# A nanobody against a bacterial GIY-YIG domain-containing protein

The surface covered by this nanobody centred on a β-strand rich in aliphatic and aromatic side chains, bordered by a neighbouring strand and parts of two helices. It belonged to a bacterial GIY-YIG domain-containing protein.

Target sequence: MELSYVYILRCSDGTYYTGVASNLEKRLVDHQMGEDPKSYTAKRRPVELVWYSEFSDITIAISKEKQIKNWSKFKKEALIAGRYSDLPNLAKKKFN

Starting nanobody: QVQLQESGGGLVQAGGSLRLSCTTSGFTRSSYIMSWFRQAPGEEREFVGEIIRLSGVARYADSVKGRFTISRDNAKNTFYLQMNSLKTEDTAVYYCARSRRYGGGYSESDYDPWGQGTQVTVSS

Modelled complex:
């Protein structure tokens, strides 16, 4: 079973980047190395992984990434701090 | 089989320090979060803090913020809870548990597996 991750990076300028990936570790390395030098995060390195959630359905993960991406800085910070704890359709099996 | 084992508990005087360890085995993925909980006699389990293994970013309950620090040693598959400036109200059984998300709720279904716990007793 393949999991998907919606994640938030804190950028060097204090802004946040929201993304989705199937391999979170590799995606984080790609961001730190600036694999796309024109990208938002490449110009704002170093970046720091400050939040993520697992999803068993990639379609739902993409939908949630789009929702969170559009949240204000205040709402993203609240999510990171644990004040928005319930997101539907999280991975339900034993770290499946 | 995924397993967690806490260690390092004991008796310590108020104002003292103690470091707990949580050793993982059977984990096949690098992307996970380790959470610490504690439970005093007659109380419900209380969130203490958690750490993202990949980044080392951690957050803490207000009751321990500034006194407790969570860290990890990825080479040893071990997470640490450094407890400083201990108070008698910190007396509890301390548990580590793997979480599916950072900043999540405290429902037991969000954590699998749980460790067996290690006792910390802070005397006055």
């Amino acid at each position: 079973m393949e999991l998907s991750y919606v994640y938030i990076l804190r950028c060097s300028d204090g802004t946040y980047y929201t993304g989705v990936a199937s391999n979170l570790e590799k995606r984080l390395v790609d961001h730190q190395m600036g694999e796309d030098p024109k990208s938002y995060t490449a110009k704002r390195r170093p970046v720091e992984l400050v939040w993520y959630s697992e999803f068993s359905d990639i379609t739902i993960a993409i939908s949630k990434e789009k929702q969170i991406k559009n949240w204000s800085k205040f709402k993203k910070e609240a999510l990171i701090a644990g004040r928005y704890s319930d997101l539907p359709n999280l991975a339900k099996k034993k770290f499946n | 089989q995924v397993q967690l084992q806490e260690s390092g508990g004991g008796l310590v005087q108020a104002g003292g320090s103690l470091r707990l360890s949580c050793t993982t085995s059977g984990f096949t993925r690098s992307s996970y979060i380790m959470s610490w909980f504690r439970q005093a006699p007659g109380e419900e389990r209380e969130f203490v803090g958690e750490i993202i293994r990949l980044s080392g970013v951690a957050r803490y309950a207000d009751s321990v913020k500034g006194r407790f620090t969570i860290s990890r040693d990825n080479a040893k598959n071990t997470f640490y809870l450094q407890m400083n400036s201990l108070k008698t109200e910190d007396t509890a059984v301390y548990y580590c548990a793997r979480s599916r998300r950072y900043g999540g709720g405290y429902s037991e279904s969000d954590y699998d597996p749980w460790g067996q716990g290690t006792q910390v007793t802070v005397s006055s």

Nothing here was measured; all structures and outcomes are predictions. Residues are numbered sequentially along each chain, without an antibody numbering scheme.

All three binding loops of the starting design met the target's strand from E48 to E54. CDR1 also reached target Y5 and E25, CDR2 reached L24, E25 and A81, and CDR3 extended to S85, L90 and A91. Each variant was made from the current lead, initially the starting design, and compared with it.

## 1. L54K + S99D

L54K + S99D was predicted to be a large regression. In CDR2, binder L54 had rested against target L24, E25 and L49, while S99 in CDR3 had no lasting contact. The variant could not be placed reliably. A charge beside two leucines may have been costly, but neither change was tested alone.

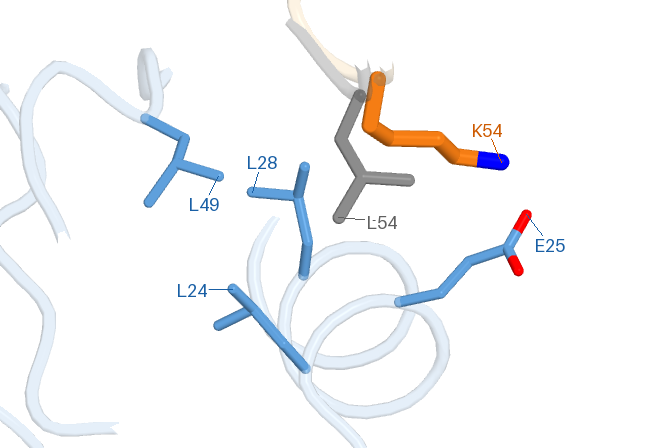
L54K overlaid on the earlier pose near target L24, E25, L28 and L49, with the old side chain gray, the new one orange and target residues blue. In every panel, a dashed line is a polar contact in that particular model; the text follows the consensus of the predictions, so the two can differ.

## 2. S99Y + R101Q

Carrying S99Y + R101Q, the modelled complex appeared far less stable. In CDR3, R101 had lain against target S53 and L90 and hydrogen-bonded to the backbone of S85. No dependable binding mode emerged, so losing the arginine could not be separated from adding bulk at binder position 99.

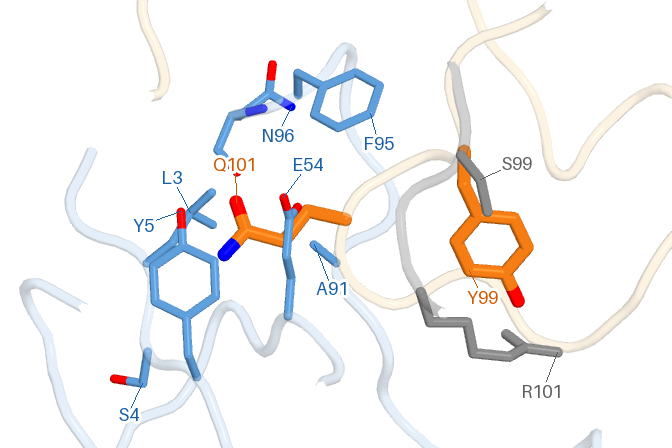
S99Y + R101Q overlaid on the earlier pose, with target Y5, E54, A91 and F95.

## 3. G103D

The G103D variant looked like a much worse binder in the prediction. Binder G103, in CDR3, had only grazed target G82 and S85, and the variant's placement was uncertain. Aspartate may have brought a charge where the loop could not accommodate one.

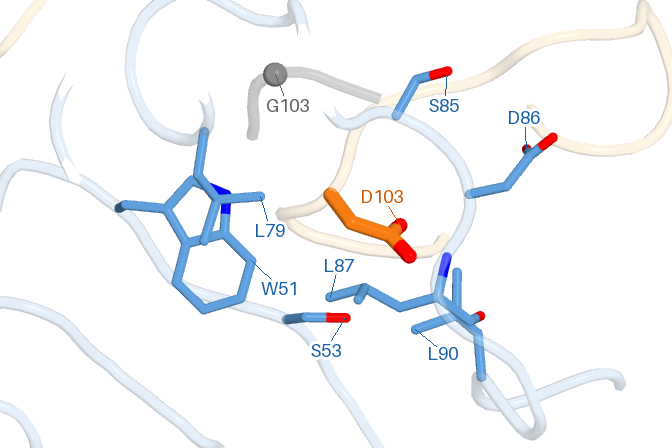
G103D overlaid on the earlier pose, with target W51, S85, D86 and L90.

## 4. R101S

R101S left predicted binding essentially as it was. In a shifted pose, serine gave up the arginine's contacts with target S85 and L90 but stayed against S53 and hydrogen-bonded to it. The nearby bond may have offset the lost reach. The change was not kept.

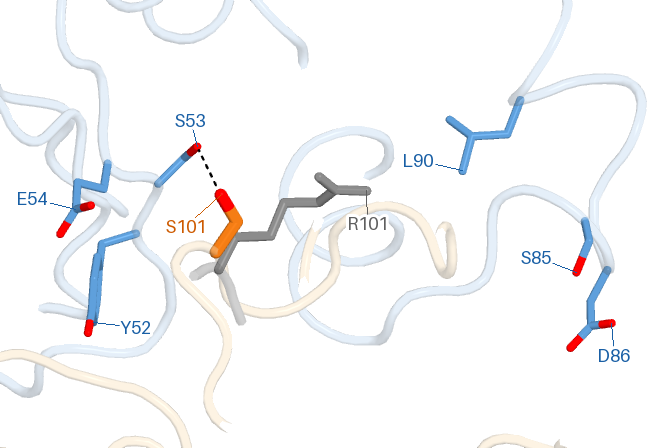
R101S with target S53, S85 and L90.

## 5. S55V

S55V marked a steep predicted decline. Binder S55, in CDR2, had nestled against target L49 and hydrogen-bonded to its backbone. The variant had no convincing pose, plausibly because valine is bulkier and lacks a hydroxyl. The starting design remained the current lead.

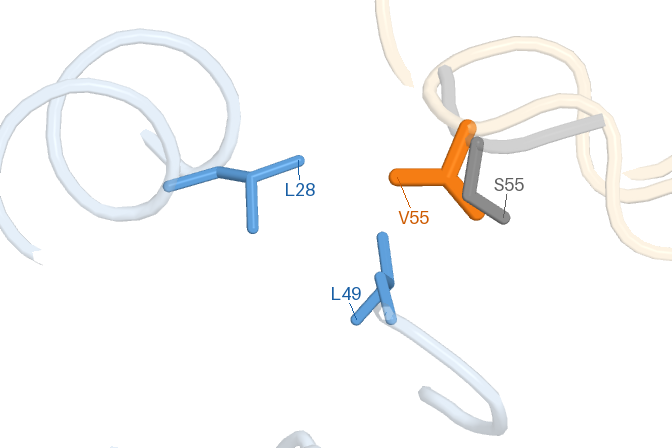
S55V overlaid on the earlier pose, with target L28 and L49.

## 6. S31V

With S31V, the computed complex appeared more stable, and this variant became the current lead. In CDR1, serine had touched target Y5 and made a backbone hydrogen bond to Y52. Valine packed against target Y5, L24 and Y52, and as the pose shifted, binder L54 reached target L28. A nonpolar side chain probably suited this aromatic and aliphatic patch better.

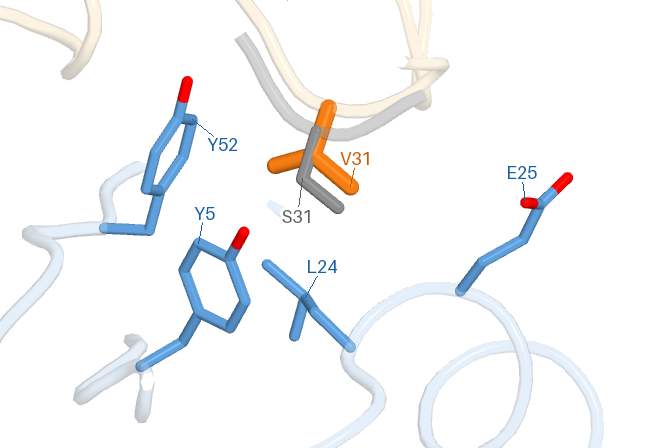
S31V with target Y5, L24, E25 and Y52.

## 7. Y32S

The Y32S variant was predicted to be a worse binder and was set aside. In the current lead, this CDR1 tyrosine only brushed target Y52, whereas serine made a backbone hydrogen bond to it in an altered pose. These contacts did not explain the loss.

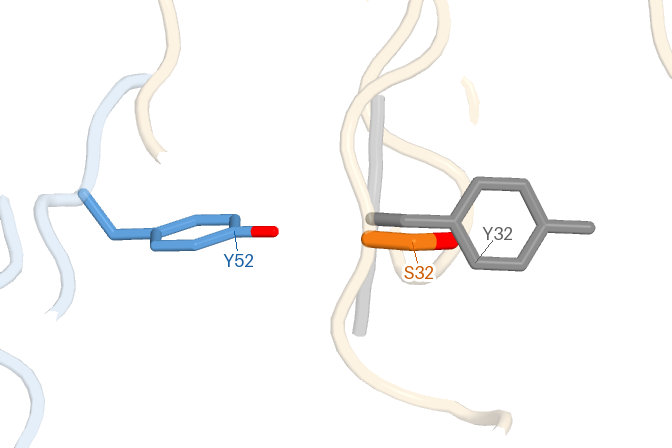
Y32S with target Y52.

## 8. R101S + G103T

R101S + G103T boosted predicted binding, and both changes were carried forward. Binder R101 had by now only a marginal contact with target Y52 and S53. After a shift in pose, serine sat against target S53 and E54 and hydrogen-bonded to the E54 backbone. Binder position 103 had no steady contact before or after. The closer fit to the strand may have helped, but R101S alone had been neutral in the starting design, so the gain could be assigned only to the pair.

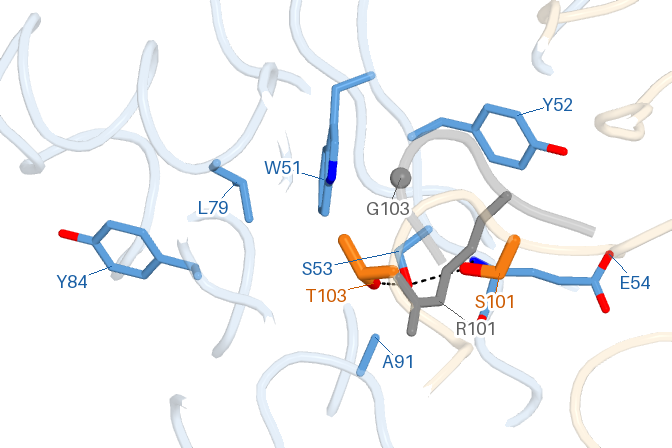
R101S + G103T with target W51, Y52, S53 and E54.

## 9. Y106L

Y106L brought no clear predicted difference and was not retained. The CDR3 tyrosine had skimmed target Y84, and leucine found no lasting partner, suggesting that the ring contributed little to the interface.

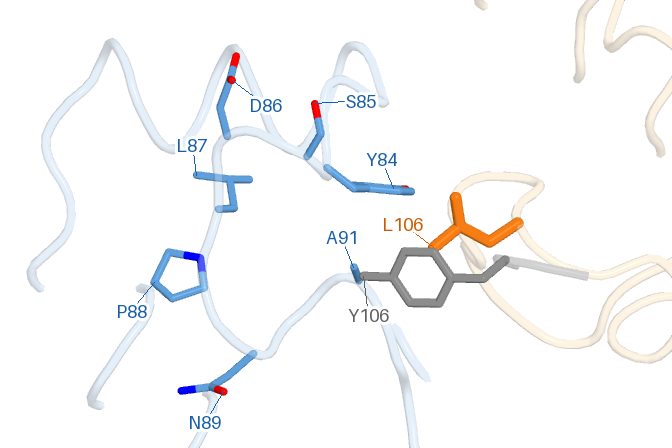
Y106L with target Y84, S85, D86 and L87.

## 10. D110Y

Carrying D110Y, the modelled complex appeared more stable, and the change joined the current lead. Neither residue at this CDR3 position touched the target consistently. The pose shifted, but direct contacts did not account for the gain.

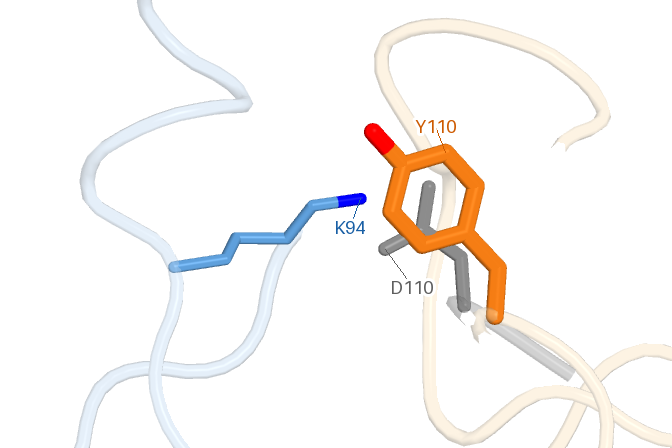
D110Y with target K94.

## 11. S55F

The S55F variant looked like a far worse binder in the model. Phenylalanine reached target L28 and V29, and the hydrogen bond to L49 now ran between backbones. As the nanobody moved, its V31 lost target Y5, and its L54 lost target L24 and L49. New contacts from binder V31, Y102 and Y106 to target L24, Y52 and L90, respectively, apparently did not compensate. Together with S55V, this suggested that the site needed a small polar residue.

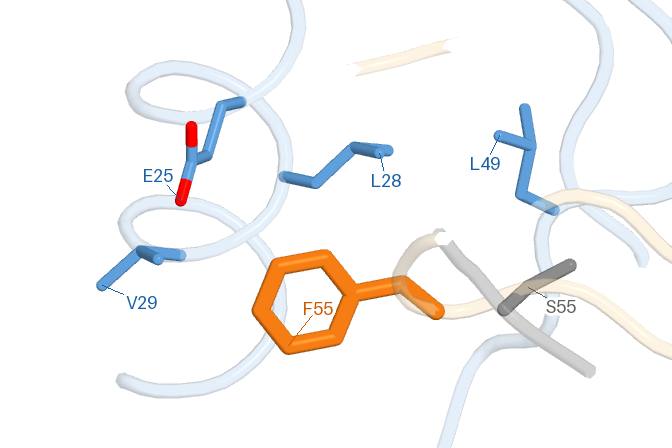
S55F with target E25, L28, V29 and L49.

## 12. S101W

S101W sharply reduced predicted binding. Serine had fitted against target Y52, S53 and E54 and hydrogen-bonded to the E54 backbone, while tryptophan kept only the S53 contact. The rigid indole was probably too bulky to lie as closely along the strand.

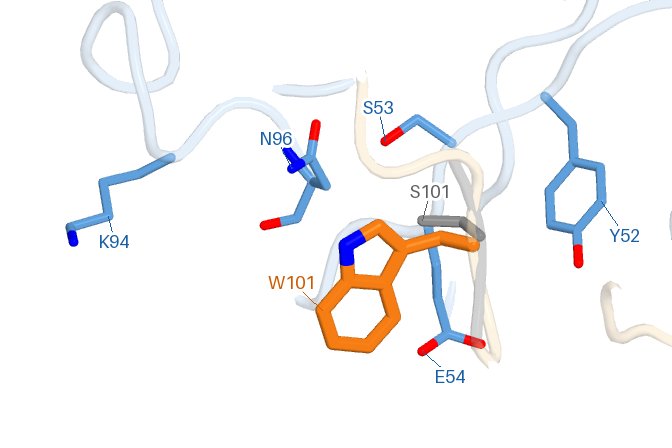
S101W with target Y52, S53 and E54.

## 13. L54I + S101V

L54I + S101V was a large computed setback. Binder I54 kept the leucine's partners, target L24, E25 and L49. Binder V101 touched target S53, E54 and L90 but lacked the serine's hydrogen bond and Y52 contact. Elsewhere, binder R53 gained a salt bridge to target E25, and binder Y32 and Y102 reached target F95 and I80. The missing hydrogen bond may have outweighed these additions, although isoleucine's different branching could also have mattered.

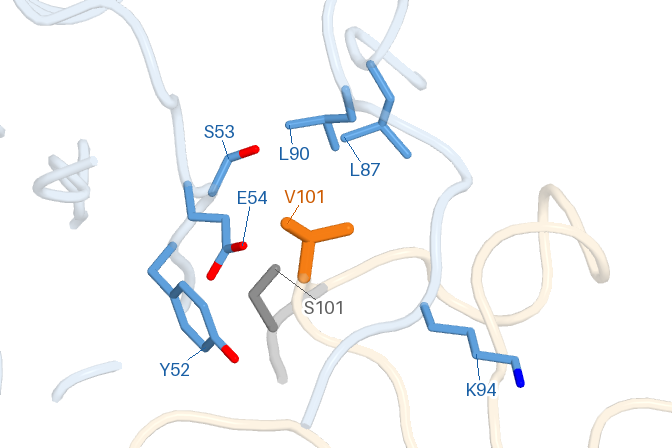
S101V with target Y52, S53, E54 and L90.

## 14. I52L

With I52L, the predicted complex appeared less stable. The CDR2 isoleucine had spanned target L49, V50 and Y52. Leucine lost V50, and binder S101 lost its bond to the target E54 backbone. Binder Y102 and Y106 gained contacts with target Y52 and R83, but binder R59 came close to the like-charged R83. Isoleucine's shape seemed the better match for the strand.

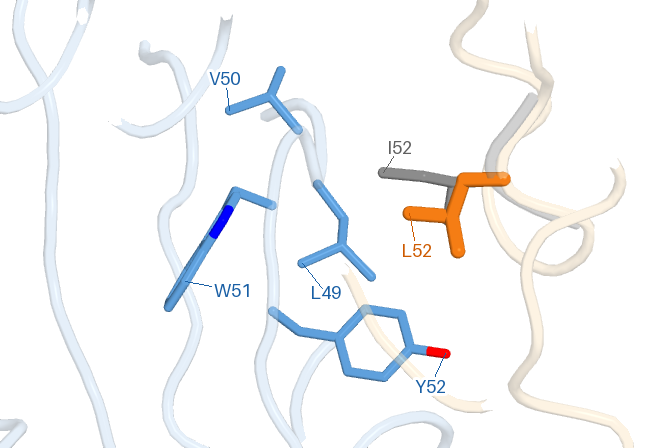
I52L with target L49, V50, W51 and Y52.

## 15. G104W

The G104W variant was predicted to bind neither better nor worse and was not adopted. The CDR3 glycine had scarcely met target Y84, whereas tryptophan lay against W51, K64, L79, Y84 and L90. In the shifted pose, binder R59 lost its packing against target A81 and bonded to the I80 backbone, while binder Y102 gained a backbone hydrogen bond to target S53. The contacts left it unclear why this broader interface brought no advantage.

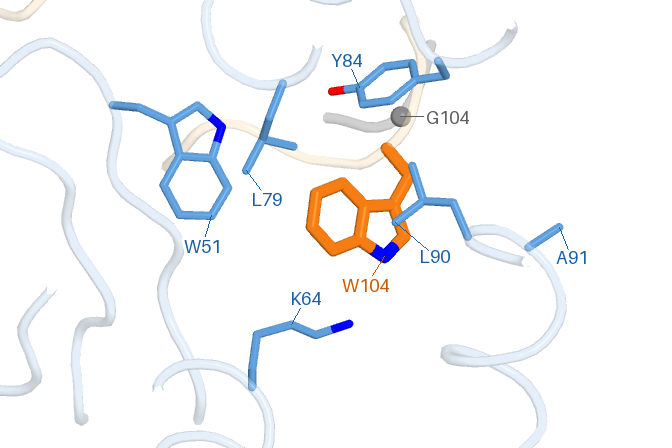
G104W with target W51, K64, L79, Y84 and L90.

## 16. I52W + R59Y

I52W + R59Y greatly weakened predicted binding. Binder I52 had covered target L49, V50 and Y52, while binder R59 had touched target A81 and hydrogen-bonded to its backbone. No trustworthy pose remained. The aromatic rings may have crowded the CDR2 interface, but their separate effects were unknown.

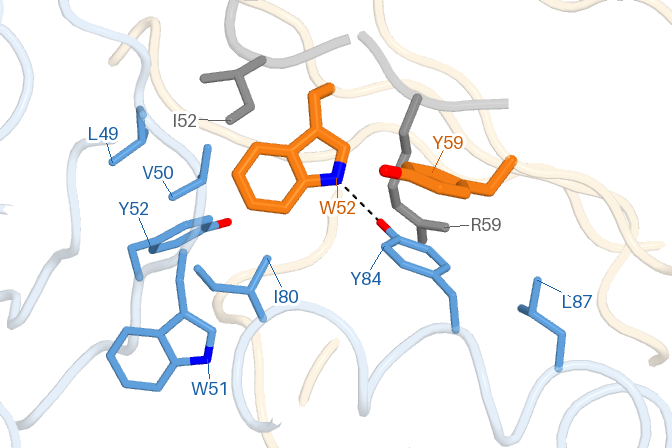
I52W + R59Y overlaid on the earlier pose, with target L49, V50, Y52 and I80.

## What the target favored

The best design carried S31V + R101S + G103T + D110Y. It had a confidently modelled interface and was predicted to bind far better than the start.

Final nanobody: QVQLQESGGGLVQAGGSLRLSCTTSGFTRSVYIMSWFRQAPGEEREFVGEIIRLSGVARYADSVKGRFTISRDNAKNTFYLQMNSLKTEDTAVYYCARSRSYTGGYSESYYDPWGQGTQVTVSS

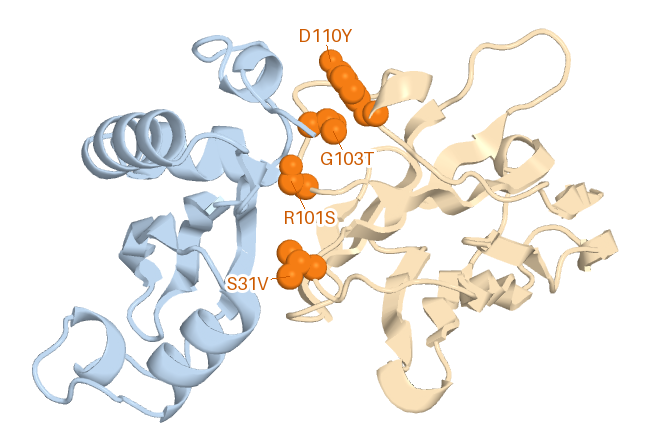
The final complex, with the target pale blue, the binder pale orange and the side chains that differ from the start as orange spheres.

The predictions favored a close fit along the target's E48 to E54 strand. Medium-sized nonpolar side chains at binder V31, I52 and L54 covered target Y5, L24, L49, V50 and Y52. Small hydroxyl-bearing residues at binder positions 55 and 101 bonded to the strand's backbone, although S101 improved the design only alongside T103, with V31 already present. Tyrosine was favored at binder position 110 without an evident contact.

Around this core, binder R29 and R100 formed salt bridges with target E54, binder S30 and R59 hydrogen-bonded to target E25 and A81, and binder Y102 lay against target W51 while pairing backbones with Y52. None of these binder residues was varied alone.

The predictions disfavored larger nonpolar residues at binder position 55, tryptophan at 101, aspartate at 103, serine at 32 and even leucine at 52. On this surface, compact packing and backbone hydrogen bonds appeared to matter more than added bulk.